The starting design is a 75-residue minibinder set against guanylate kinase from Desulfotalea psychrophila. Every complex described here is a computed model, and every outcome is a prediction drawn from such models rather than a measurement.

Target sequence: MNKGKLFVISAPSGAGKTTILGRVMANVGRLNFSISHTTRTARPGEQDGVDYHFVEQEDFIEMQEKGIFLESAYVHKNYYGTSREAVMAQLSEGVDVVLDIDVQGATILMESASLPATYIFIAPPDLSVLEERLRKRGSDSEETIKLRMGNAAGEMLSSRKYDYLIVNDDLAQASTLLKSIIWAERAKSRRTPAGLPIKLVVE

Starting design: QAIKDLEKLFEEADYLNKEEIKEKFKDLFKKYGADEVLDEDDFFFDGDIDDGSYSGASRMLFRQYRAFKDYVQSQ

Backbone model:
Amino acid sequence: MNKGKLFVISAPSGAGKTTILGRVMANVGRLNFSISHTTRTARPGEQDGVDYHFVEQEDFIEMQEKGIFLESAYVHKNYYGTSREAVMAQLSEGVDVVLDIDVQGATILMESASLPATYIFIAPPDLSVLEERLRKRGSDSEETIKLRMGNAAGEMLSSRKYDYLIVNDDLAQASTLLKSIIWAERAKSRRTPAGLPIKLVVE
Amino acid sequence: QAIKDLEKLFEEADYLNKEEIKEKFKDLFKKYGADEVLDEDDFFFDGDIDDGSYSGASRMLFRQYRAFKDYVQSQ
């Protein structure tokens, strides 16, 4: 059984990573988000071990203190974290895993080298496009926009560490490029575009 | 046509705030009779659509895209 591949994807806030991932994940089989641990209560229809590993806050904090998580965060009153064990379990089933993390987290993974992965950076075509998107949404103060623009500039310089750079000036093209990268990495690991092992019969 | 409308919504989404996105998904699902597969709880992700790695918005968009596509194809 050919193991799945880990894809680590980073982008500055507002670059369009969310729409690209949503679209690609919906149209590429055997490609899943990491099954994160969360302290959030399961919503109707969610299953433990499928959508998330749903845990109590006390248990999450204990796991965090034991160094179980590759990365973790507190987001709007709930903890989220991704364990090495959870990622490896998905990969061993021949499923490719998307790990959606920031540049700091990705750098830690690159330097540890304990978890082979393909690193993909998604960038806006330029910072003015990013600023336009943020302003049109109307959700941020001027101070917040300036902070996000400064952070984005720094993150774009860090893109040089990544295996692939996708510039999102057209959603369809950027999505196609991400899918093409996934397919190329599947072929490199002797898998079909569907993510299944290739068997060549040679007599 | 229904999948083309979904794709157009995705093209617009980078310019929309959370409330606008939620309303557009509700309108799209209702237009094609798919309102029963809409998960309104997914729209409680925090921040705007592209506000970071842990927001849940990527997973929300994935689920909504897939639910709508599966529903339309089953009709």

The binder's first and third helices rest against the target helix spanning K17 to N27, with helix 1 also reaching target E132, R133 and K136. The binder loop preceding helix 3 runs past the target's S13–G16 loop toward target Y80 and D100. All mutations are in the binder, and each mutant is compared with the incumbent, the best design so far.

## Mutant 1: R66F

R66F is predicted to be deleterious. Binder R66, in helix 3, only grazes target A26, and the phenylalanine mutant cannot be placed reliably. So light a contact does not explain the loss.

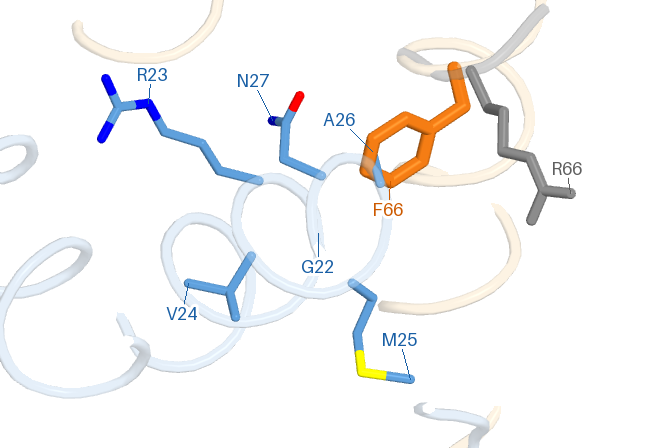
R66F overlaid on the incumbent's pose near target G22–N27, with the old side chain gray, the new one orange and target residues blue. Here and below, any dashes link polar atoms that lie close in one sampled model; the description keeps to bonds found in a majority of the models.

## Mutant 2: Y65P

The prediction for Y65P is strongly deleterious. The helix 3 tyrosine lies against target R23, A26 and N27 and hydrogen-bonds to N27. The mutant has no dependable pose, plausibly because proline both removes that broad ring and disrupts the helix backbone.

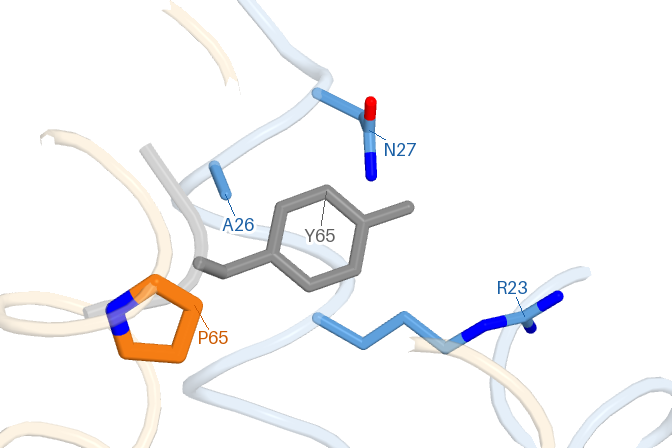
Y65P overlaid on the incumbent's pose, with target R23, A26 and N27.

## Mutant 3: D50N

D50N is predicted to be strongly deleterious. Binder loop residue D50 hydrogen-bonds to the target backbone from G14 through T18, and to the T18 side chain. With asparagine, the binder's placement becomes uncertain. The two residues are similar in size, which suggests that this cradle of backbone NH groups needs a negative charge.

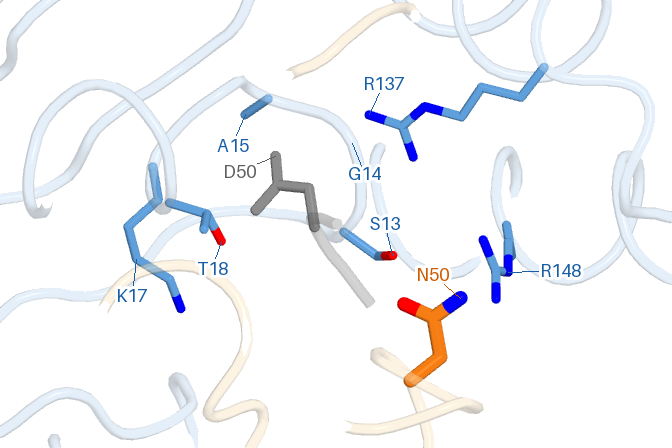
D50N overlaid on the incumbent's pose, with target residues including G14, A15, K17 and T18.

## Mutant 4: I49R

For I49R, the predicted effect is highly deleterious. The loop isoleucine sits against target T18 and hydrogen-bonds to it through its own backbone. The mutant gives no trustworthy complex. A long cation may be a poor substitute for compact packing, especially near target R137 and R148.

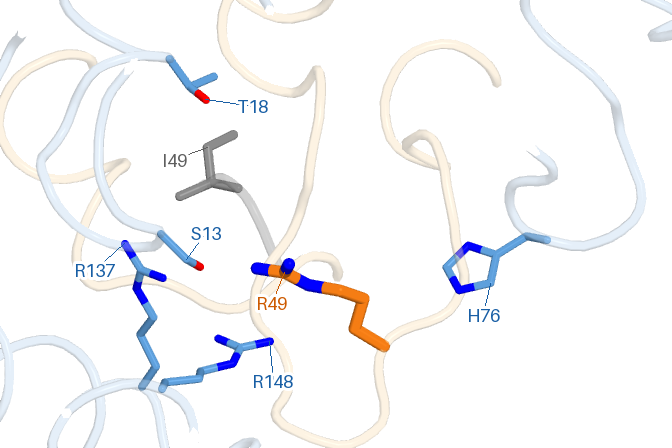
I49R overlaid on the incumbent's pose, near target T18, R137 and R148.

## Mutant 5: D50Y

D50Y is predicted to be severely deleterious. No reliable arrangement replaces the aspartate's hydrogen bonds to target G14–T18. Tyrosine lacks the charge and is probably too bulky for this tight turn.

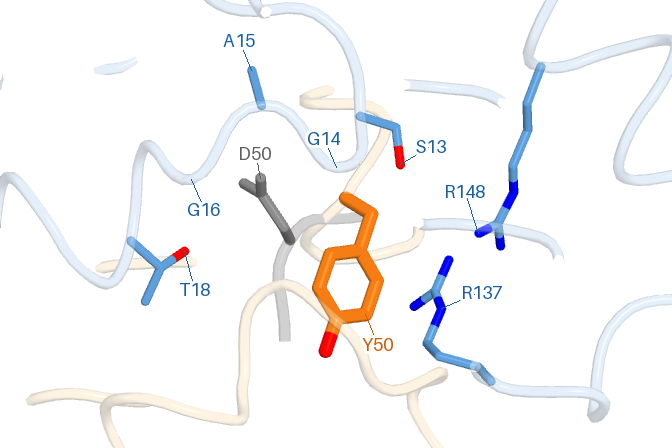
D50Y with target S13–G16, T18, R137 and R148.

## Mutant 6: D50T

A deleterious effect is predicted for D50T. The mutant's pose is again unresolved, and a hydroxyl seems unable to reproduce the carboxylate's hold on target G14–T18. Three uncharged replacements of different shapes all fare worse, pointing to charge as the likely common factor.

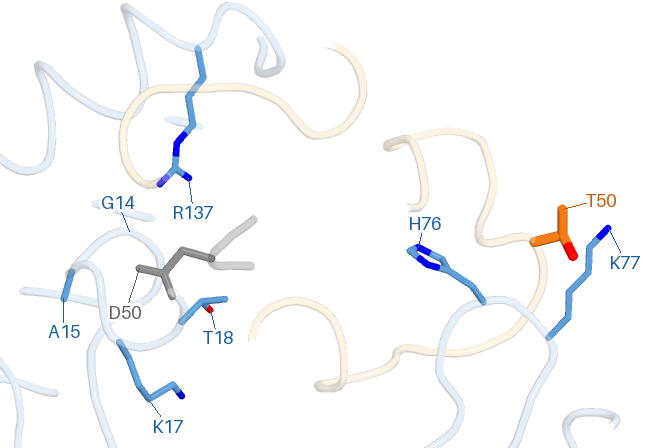
D50T overlaid on the incumbent's pose, near target G14, A15, K17 and T18.

## Mutant 7: A57L

A57L is predicted to be strongly deleterious. The helix 3 alanine just brushes target T18, and the mutant finds no convincing placement. There may be no room for leucine, though the contacts alone do not establish this.

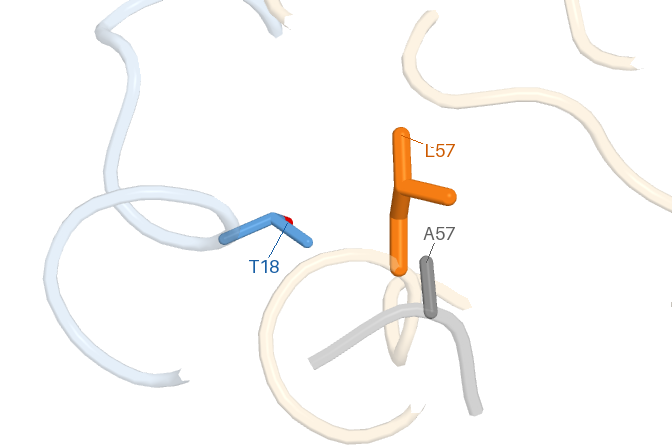
A57L overlaid on the incumbent's pose beside target T18.

## Mutant 8: D51H

The models predict D51H to be deleterious. Binder loop residue D51 forms a salt bridge with target R148. The histidine mutant cannot be positioned with confidence, and loss of that charge pairing is a likely cause.

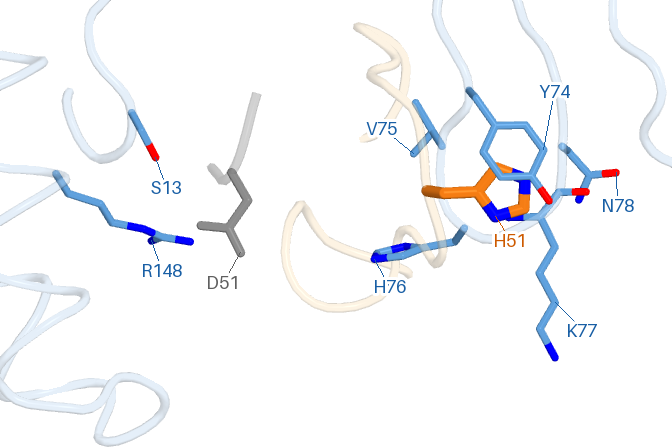
D51H overlaid on the incumbent's pose, near target S13, H76 and R148.

## Mutant 9: F44E

F44E is predicted to be beneficial, and this mutant replaces the starting design as the incumbent. Both old and new loop residues make only glancing contact with target R43. Nearby, binder I49 switches its backbone hydrogen bond from target T18 to R137, and the backbone of binder D50 takes up T18. Packing is lost between binder D48 and target R137, and between binder Y54 and target A73. An acid may suit the arginine's surroundings better than a hydrophobic ring, although E44 forms no salt bridge.

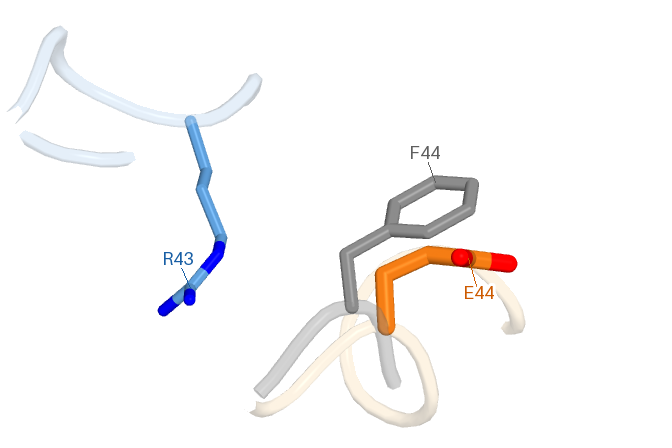
F44E beside target R43.

## Mutant 10: S53T

S53T has a deleterious predicted effect. In the incumbent, this loop serine contacts target I101, hydrogen-bonds to the backbones of target D100 and D102, and bonds through its own backbone to target H76. Threonine keeps only the I101 and D102 contacts. Binder D51 also loses a salt bridge to target R137, and binder Y54 leaves target V75. The added methyl may nudge a closely fitted loop out of place.

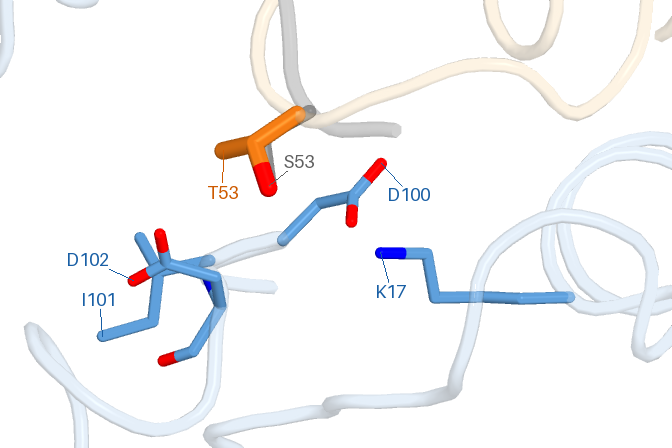
S53T with target K17, D100, I101 and D102.

## Mutant 11: L61N

L61N is predicted to be highly deleterious. The helix 3 leucine covers target T18 and T19, whereas the mutant has no well-defined pose. A shorter, polar side chain probably cannot supply that nonpolar packing.

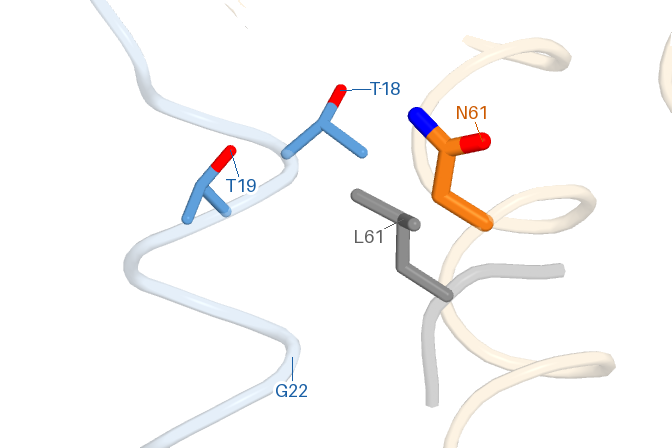
L61N with target T18, T19 and G22.

## Mutant 12: L16N

The prediction for L16N is strongly deleterious. Binder L16, in the loop after helix 1, has only marginal contact with target R137, yet the mutant cannot be reliably placed. The interface contacts do not account for this; leucine may instead support the binder's own fold.

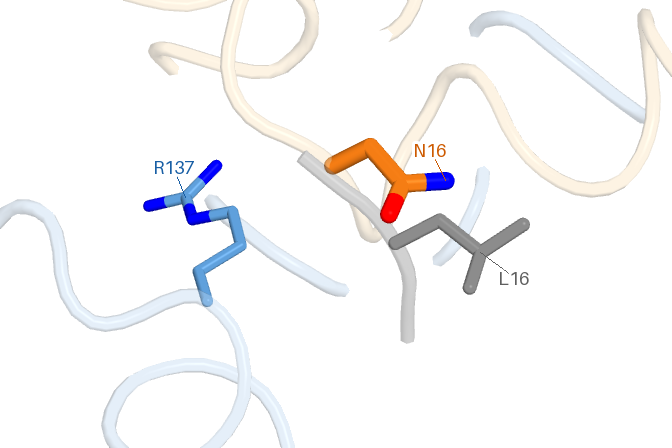
L16N beside target R137.

## Mutant 13: G56E

G56E is predicted to be beneficial and joins F44E in the incumbent. The helix 3 glycine has no persistent target contact. Glutamate forms salt bridges with target R40 and R43, and both rests against and hydrogen-bonds to target Y80. Reaching this basic patch probably drives the gain, although neighboring contacts also shift. Binder D50, for example, gains a salt bridge to target R137 while giving up some contact with target G14 and G16.

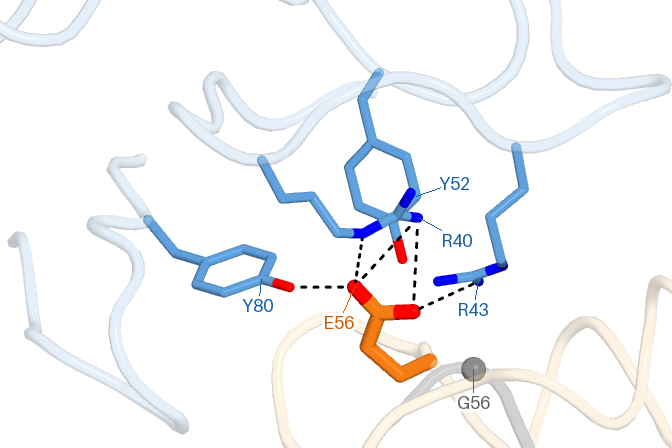
G56E with target R40, R43, Y52 and Y80.

## Mutant 14: A13I

A beneficial effect is predicted for A13I, which is carried forward. The helix 1 alanine scarcely reaches target T19 and R137, while isoleucine settles against T19, presumably filling spare space. The gain comes even though binder E11 loses contact with target L171 and binder D48 approaches the like-charged target D140.

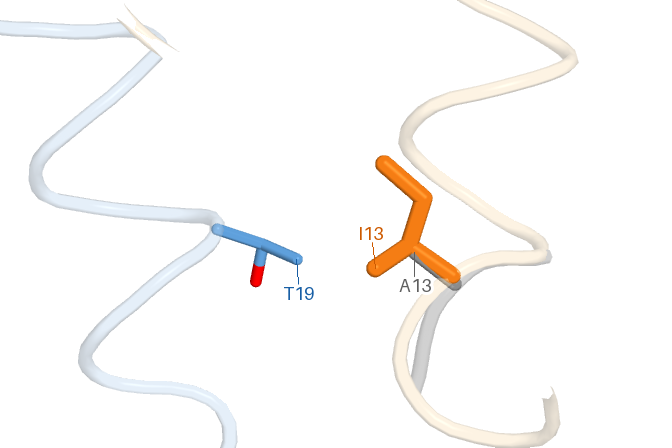
A13I beside target T19.

## Mutant 15: E44L

E44L is predicted to be strongly deleterious. In the current incumbent, the backbone of binder E44 hydrogen-bonds to target R43. Leucine loses this bond and merely skims target H76, while binder D50 loses hydrogen bonds to target G16 and T18. Both leucine and phenylalanine trail glutamate, suggesting that a hydrophobic residue here seats the loop less well.

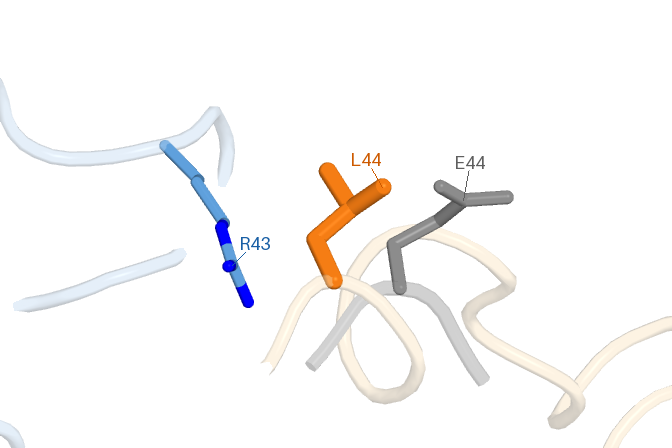
E44L beside target R43.

## Mutant 16: G52Q

For G52Q, the prediction is severely deleterious. The loop glycine lies lightly against target K17, H76 and D100, and glutamine instead presses on target V75. Among other rearrangements, binder D46 loses its salt bridge to target R43, and binder D50 bonds to target S13 through its side chain instead of its backbone. The loop may need glycine's small size or backbone freedom.

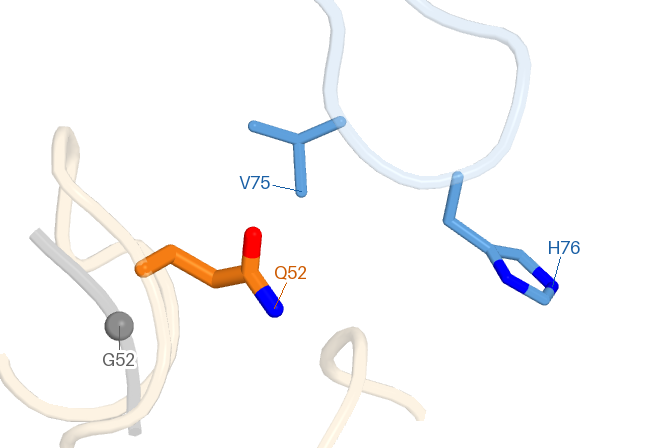
G52Q with target V75 and H76.

## Mutant 17: N17Q

N17Q is predicted to be strongly deleterious. Binder loop residue N17 hydrogen-bonds to the backbone of target R137, whereas glutamine leans on target S139. Despite some new contacts elsewhere, hydrogen bonds are lost from binder D50 to target T18 and from binder D51 to target S13. One extra methylene appears enough to misplace the amide and disturb the surrounding interface.

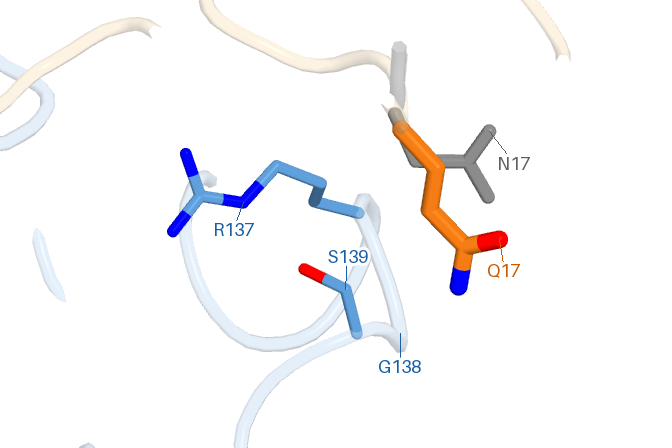
N17Q with target R137, G138 and S139.

## The final design

The best design overall is A13I/F44E/G56E, which has a confidently modelled interface and is predicted to be far better than the starting design.

Final sequence: QAIKDLEKLFEEIDYLNKEEIKEKFKDLFKKYGADEVLDEDDFEFDGDIDDGSYSEASRMLFRQYRAFKDYVQSQ

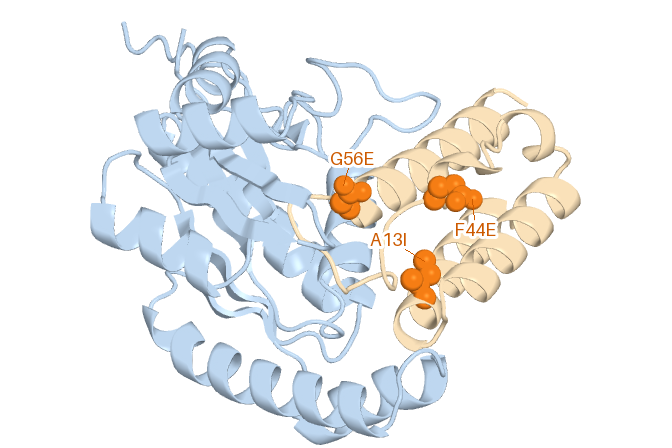
The final complex, with the target pale blue, the binder pale orange and the A13I/F44E/G56E side chains as orange spheres.

## What this target wants

The predictions favor an acidic, closely fitted binder loop. Its center is aspartate at 50, held by the target's G14–T18 backbone. Aspartate at binder position 51 pairs with target R148, glutamate at 44 lies near target R43, and glutamate at 56, just into helix 3, engages target R40, R43 and Y80.

Along the target helix, the models favor hydrophobic packing from binder I13, I49 and L61 around target T18 and T19, and a tyrosine at 65 that both packs and hydrogen-bonds to target N27. Binder F10, Y15, Y54 and F62 add aromatic contacts, though no mutant tests them.

The predictions argue against removing the acids, putting polar residues at binder positions 16, 49 or 61, or introducing proline at 65 or phenylalanine at 66. Added size is favored at 13 and 56, but binder N17, G52, S53 and A57 each fare better than the larger residue tried, even when the difference is a single carbon.